The target is a DUF2141 domain-containing protein from Alphaproteobacteria.

Target sequence: MLAGSAAGLAAAAPAYAGDVVITVSDIRSSKGVVRACMTMREDIFPKCIKDATAHRTVVPASGTVEIRFTGVKPGEYAIALLHDENNNGKADRAMGMMPKEGYGFSRDAPVKMAPPKFKDAVMKVGEGSNRVSIKMRYFL

Starting minibinder: DEEDRRAIRRVLAKMLSYSSNEEVRRMLRDVIRAVEDEEFIDEEYIARVWRQIMRALRENPENEKLKSFAAEYYAIEALEED

A model of the two together, with the target as the first chain:
């Protein structure tokens, strides 16, 4: 039995992890930040923020931003984006009514009849490079 | 904020032009009136009536244009909860 090489790698190496690069376009202003959340959990999507194990990041806003997640375990994921223009971490409502934040979902999942379901936004993350394009959308 | 008020008015006017449900139309006119009040903006009242409108549209969307507004609103709300 050849055990010589296994001793140094007893802990699983993430050599086969995915690298996800998200290009977000149509961001209407450079104000604030874009918050990204990527989850495997079908049962909570689109409420990705409730997944404590989700991949999350925050980047400064501009007309186009690039968001990268590294070390991603291959599998099926959905992405939810929020453009938080005042960067206060809270939902902004114009006059207490209409959301001011931009939003986006992987595969540009349509929001015509209901909030998107996981199956409408799901993408496969494989080993190596995975590229995703999402357009930011706004209610106002 | 004056820019917000103008954007809100455009959306409300559009929704009113799409609606044929008299209860929804009445609530839209009430919100429009409250938003345009230059002396006092009662955001709690406005938010309450707006939520009633959105609930009514979720239960009876009337048409695809209004259904799309309601779907978009609730999708964003899901992103913002908790």
């Amino acid at each position: 039995m050849l055990a010589g090489s296994a001793a140094g790698l007893a802990a699983a190496a993430p050599a086969y992890a995915g690298d996800v690069v998200i290009t977000v376009s149509d961001i209407r202003s450079s104000k604030g930040v874009v918050r990204a959340c990527m989850t495997m959990r079908e049962d909570i999507f689109p409420k990705c923020i409730k997944d404590a194990t989700a991949h999350r990041t925050v980047v400064p806003a501009s007309g186009t931003v690039e968001i990268r997640f590294t070390g991603v375990k291959p599998g099926e994921y959905a992405i939810a984006l929020l453009h938080d223009e005042n960067n206060n971490g809270k939902a902004d409502r114009a006059m207490g009514m209409m959301p001011k934040e931009g939003y986006g979902f992987s595969r540009d999942a349509p929001v015509k009849m209901a909030p998107p379901k996981f199956k409408d936004a799901v993408m496969k993350v494989g080993e190596g490079s995975n590229r995703v394009s999402i357009k930011m959308r706004y209610f106002l | 904020d004056e820019e917000d008020r103008r954007a809100i008015r455009r959306v409300l006017a559009k929704m009113l032009s799409y609606s044929s449900n008299e209860e929804v139309r009445r609530m839209l006119r009430d919100v429009i009136r409250a938003v345009e009040d230059e002396e006092f903006i009662d955001e709690e009242y406005i938010a309450r009536v707006w939520r009633q409108i959105m609930r009514a549209l979720r239960e009876n969307p009337e048409n695809e244009k209004l259904k799309s507004f309601a779907a978009e609103y609730y999708a964003i709300e899901a992103l913002e909860e908790d």

All structures and binding effects here come from computation, not from experiments.

Y73L/D82E... 

Y73->L/D82->E sharply weakens predicted binding. In the starting design, our initial template, binder Y73 lies against target P99 and F139 and hydrogen-bonds to R93, while binder D82 touches target K50. The variant has no reliable bound model. Losing the aromatic ring is a plausible cause, but the two mutations can't be separated.

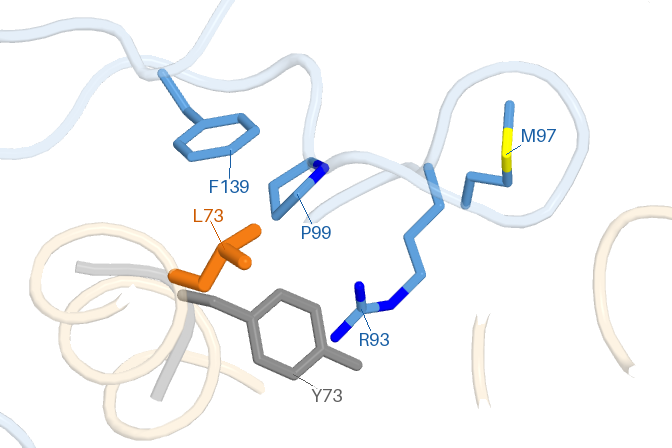
Y73->L near target R93, P99 and F139, with the old side chain gray, the new one orange and target residues blue. Here and below, any dashes link polar atoms that lie close in one sampled model; some don't hold up in repeat predictions, and the text doesn't count them.

Predicted binding for the E77->L/E80->L variant is far lower than for the template. On helix 4, binder E80 forms a salt bridge with target R93, which E77 only grazes. Removing both acids beside that arginine may be costly, though the variant can't be placed with enough confidence to tell.

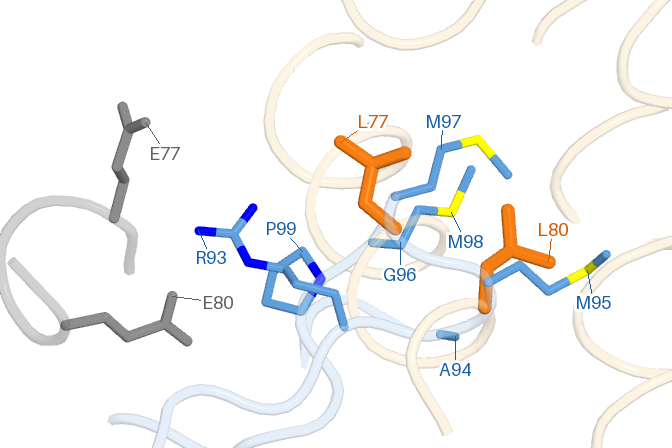
E77->L/E80->L overlaid on the template's pose, beside target R93 through P99.

The E81->D change is about neutral for modelled binding. The shorter acid in the binder's tail keeps the salt bridge to target K47, so either length seems to serve. The template keeps E81.

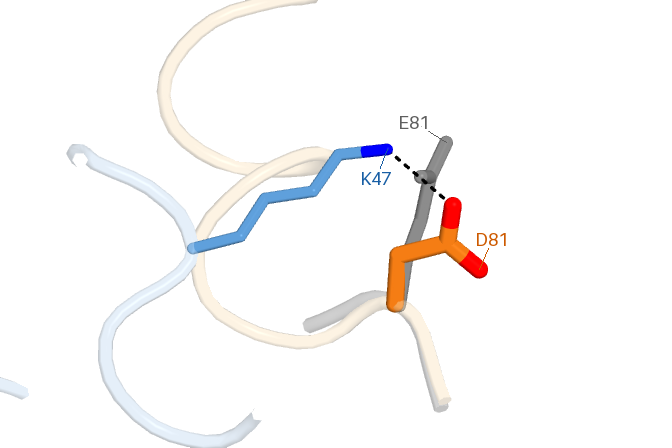
E81->D beside target K47.

V31->M/A78->Y weakens computed binding. Binder position 31, in helix 2, touches target M97 either way. In helix 4, A78 sits against target P46 and K47, whereas tyrosine contacts K47 and P115. The ring may be too bulky for alanine's spot, but either mutation could be responsible.

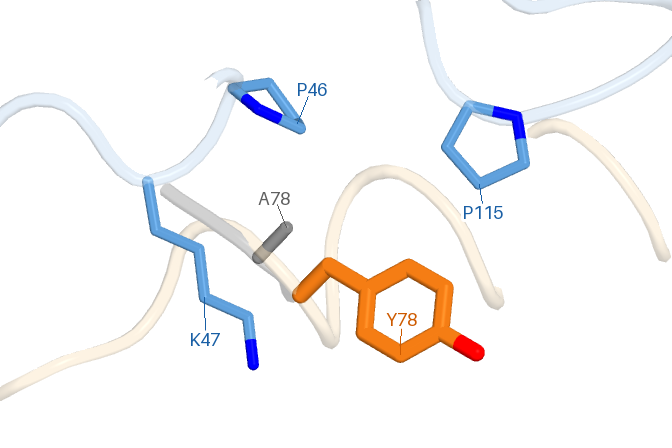
A78->Y with target P46, K47 and P115.

Binding for the A71->F variant is predicted to be lower than for the template. Binder A71, in helix 4, faces the target loop at V111, M113 and A114. Phenylalanine also reaches target K112, but binder A75 loses target P115, suggesting that a small residue lets the helix sit closer.

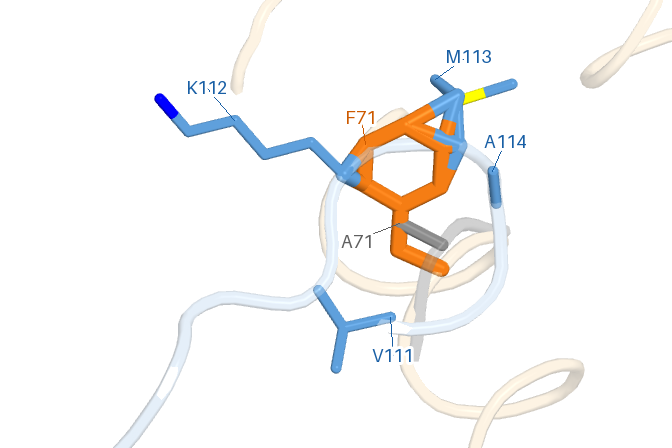
A71->F against target V111, K112, M113 and A114.

The V11->F change hurts predicted binding. Binder V11, in helix 1, touches target M98, and phenylalanine extends to F139 and L140 as well. Meanwhile binder F69 loses its contact with F139, so the new ring may just displace existing packing.

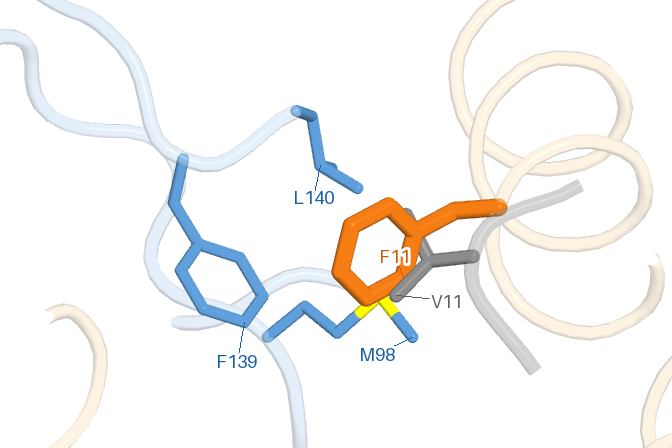
V11->F with target M98, F139 and L140.

A75->P/E81->T greatly weakens modelled binding. Binder A75 rests on target F105 and P115, and binder E81 pairs with target K47. No dependable complex emerges for the variant. Proline probably disrupts helix 4, and threonine can't supply the charge, but their shares of the damage are unknown.

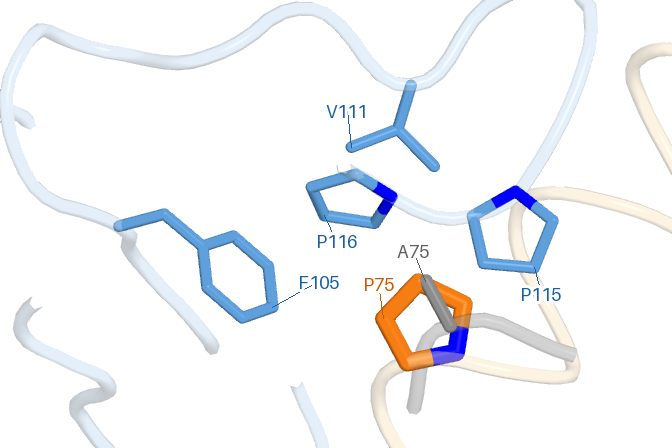
A75->P among target F105, V111, P115 and P116.

Computed binding for the D4->E/L79->H variant falls below the template's. Binder position 4, in helix 1, keeps its contact with target A94 and its salt bridge to K100. In helix 4, L79 lies on target Y103 and F105, while histidine shifts to the strand at A80, L81 and L82 and hydrogen-bonds to its backbone. Those bonds may be a poor exchange for hydrophobic packing on the rings.

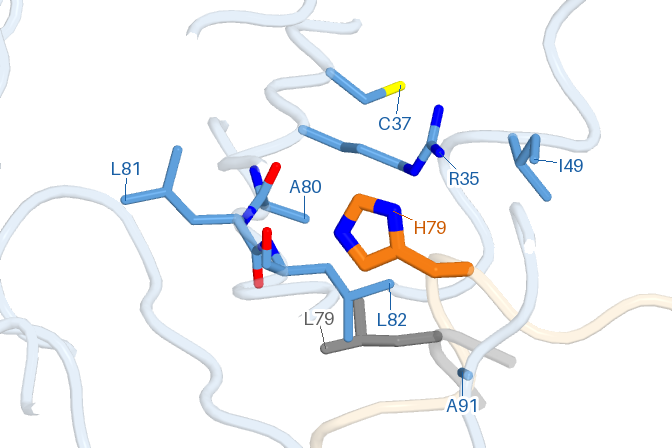
L79->H near target A80, L81 and L82.

The E80->F change makes little difference to predicted binding. Binder E80 pairs with target R93 but also sits near the like-charged E101. Phenylalanine gives up both the attraction and the repulsion, keeps target A91 and adds L82 and P99. The gains and losses seem to cancel, so this salt bridge looks replaceable. E80 stays.

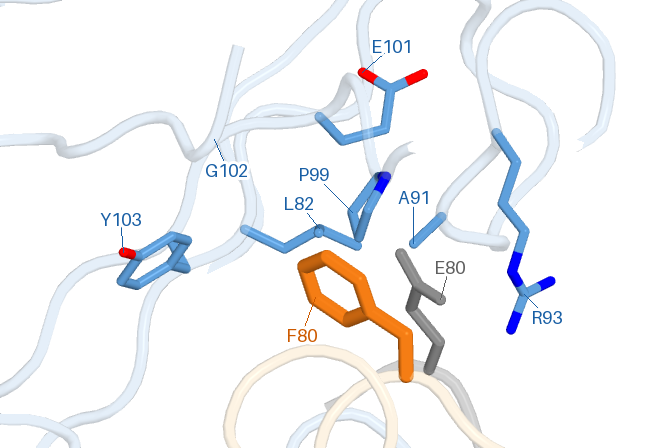
E80->F with target L82, A91, R93, P99 and E101.

K67->L greatly improves predicted binding and gives us a new template. Both side chains, on binder helix 4, contact target M113, and leucine is presumably the better partner for a greasy methionine because it brings no charge along. Elsewhere, binder V11 picks up target F139, and binder E81 picks up target I49.

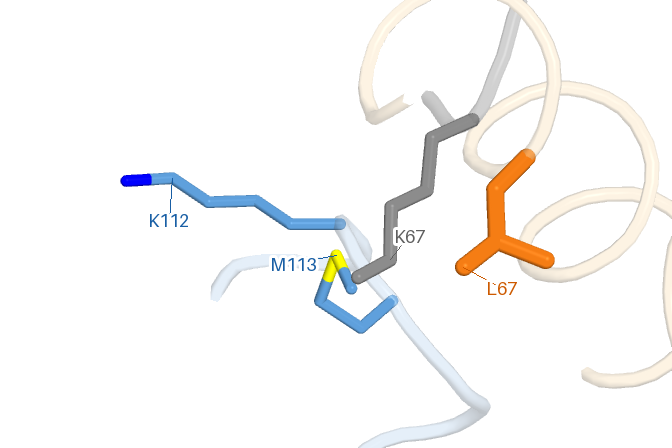
K67->L beside target K112 and M113.

Modelled binding for the D4->E/L79->Y variant is far below that of the L67 template. Binder E4 retains the salt bridge to target K100. Y79 leaves target Y103 and F105 and hydrogen-bonds to the backbone of R35, C37 and A80, while binder W50, Y73 and A75 lose target F139, P99 and P115, respectively. As with histidine, a polar ring here seems to unsettle the surrounding packing, although neither is tested without D4->E.

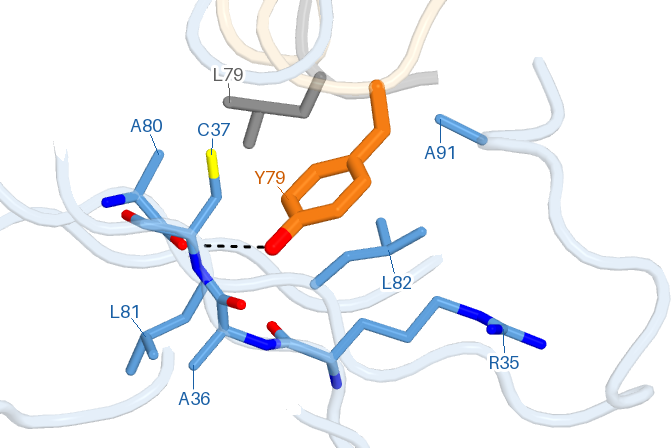
L79->Y near target R35, C37, A80, L81 and L82.

The E72->R/Y74->E change helps computed binding, and both helix 4 mutations enter the template. Arginine loses glutamate's hydrogen bond to target Y103 but still lies against Y103 and F139, and now reaches V111. Binder E74 makes real contact with target P115, which the tyrosine only brushed. Better packing may explain the gain, but neither mutation can take the credit alone.

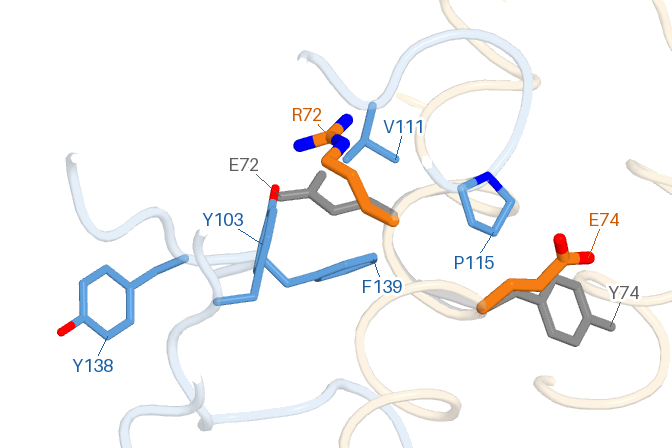
E72->R/Y74->E with target Y103, V111, P115 and F139.

I46->L/L79->I improves predicted binding, and the pair is carried forward. Binder position 46, in helix 3, stays on target M97. I79 keeps target L82 and F105 and trades Y103 for A80. Binder E77 also gains a salt bridge to target R93, and binder R5 reaches target M95. This looks like a refinement of shape with the hydrophobic character preserved, at one site or both.

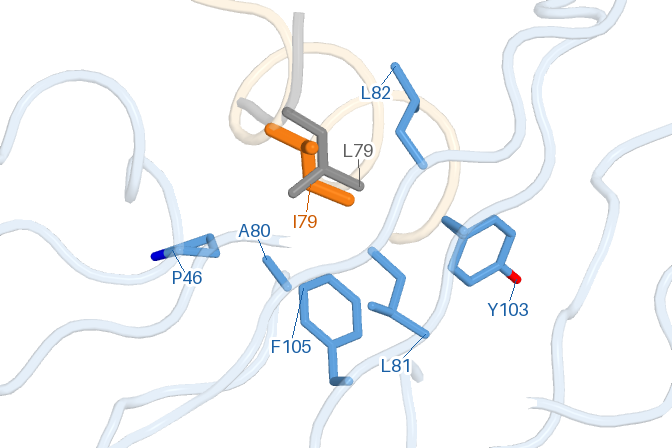
L79->I among target A80, L82, Y103 and F105.

Binding for the W50->L/E77->Y variant is expected to be weaker than for the updated template. Binder W50, in helix 3, spans target M97, M98 and F139 and hydrogen-bonds to the M97 backbone. Leucine keeps only the methionine packing. Binder Y77 replaces the salt bridge to target R93 with a hydrogen bond and packing, so either loss could matter.

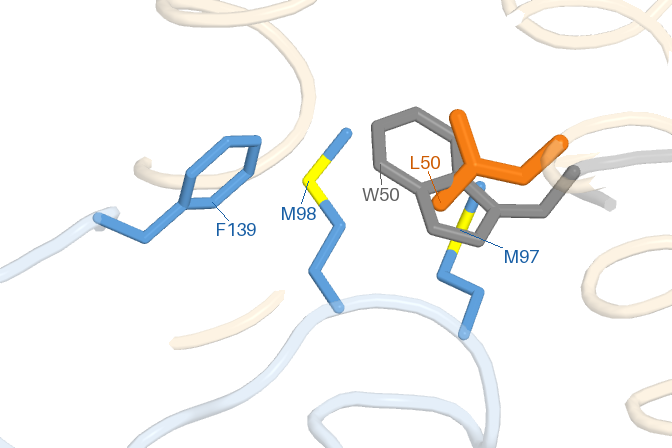
W50->L with target M97, M98 and F139.

The I8->F change badly hurts modelled binding. Binder I8, in helix 1, nestles among target A94, M95, M97 and M98. Phenylalanine keeps the methionines but loses A94, as does binder D4. Being hydrophobic apparently isn't enough here, and the rigid ring probably fits the loop poorly.

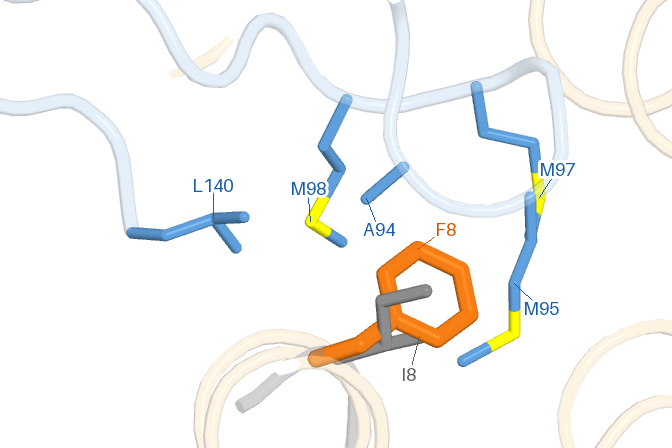
I8->F against target A94, M95, M97 and M98.

A7->M/L67->Y weakens predicted binding. Binder position 7, in helix 1, still touches target L140, and position 67 still touches M113, so the direct contacts don't explain the drop. Binder R58 loses its hydrogen bond to the target M113 backbone and binder E77 loses its salt bridge, hinting that the added bulk shifts the binder.

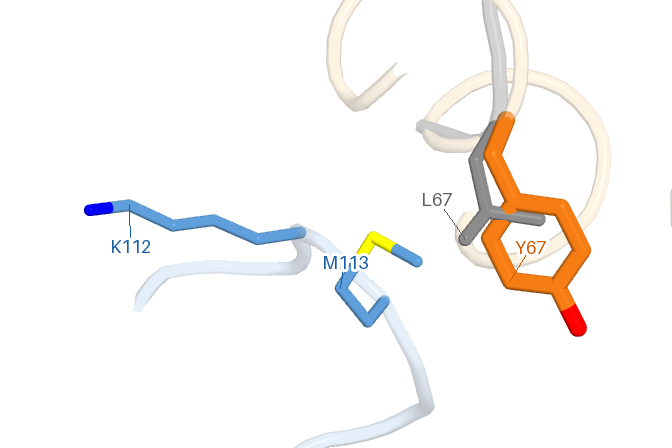
L67->Y beside target K112 and M113.

The best design overall carries I46->L/K67->L/E72->R/Y74->E/L79->I. Its interface is modelled with confidence, and it is predicted to bind far better than the starting design.

Final sequence: DEEDRRAIRRVLAKMLSYSSNEEVRRMLRDVIRAVEDEEFIDEEYLARVWRQIMRALRENPENEKLLSFAARYEAIEAIEED

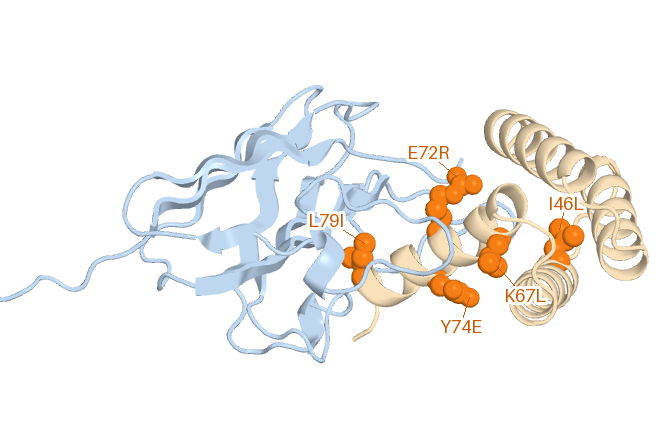
The final complex, with the target pale blue, the binder pale orange and the mutated side chains as orange spheres.

For this target, the predictions favor closely fitted hydrophobic side chains against its methionine-bearing loops. Binder I8, V11, L46 and W50 cover the target stretch from A94 to M98. Positions 8 and 11 do better aliphatic than aromatic, and tryptophan at 50 offers both broad packing and a backbone hydrogen bond. Against target M113, leucine at binder position 67 gives the clearest gain from a single mutation.

Along the rest of helix 4, the models favor small residues at 71 and probably 75 and 78, an aromatic at 73, and a branched aliphatic at 79 against target L82 and F105. R72 and E74 are favored as a pair, and the evidence for 46, 50, 73, 75, 78 and 79 likewise comes from double mutations. Acids near target R93 and K47 seem useful, though binder position 80 tolerates phenylalanine and 81 tolerates aspartate.

The predictions argue against phenylalanine at binder positions 8, 11 and 71 and, less directly, against polar rings at 79, proline within helix 4, and stripping both acids beside target R93. Extra contacts from one side chain are a poor guide when they cost its neighbours their packing.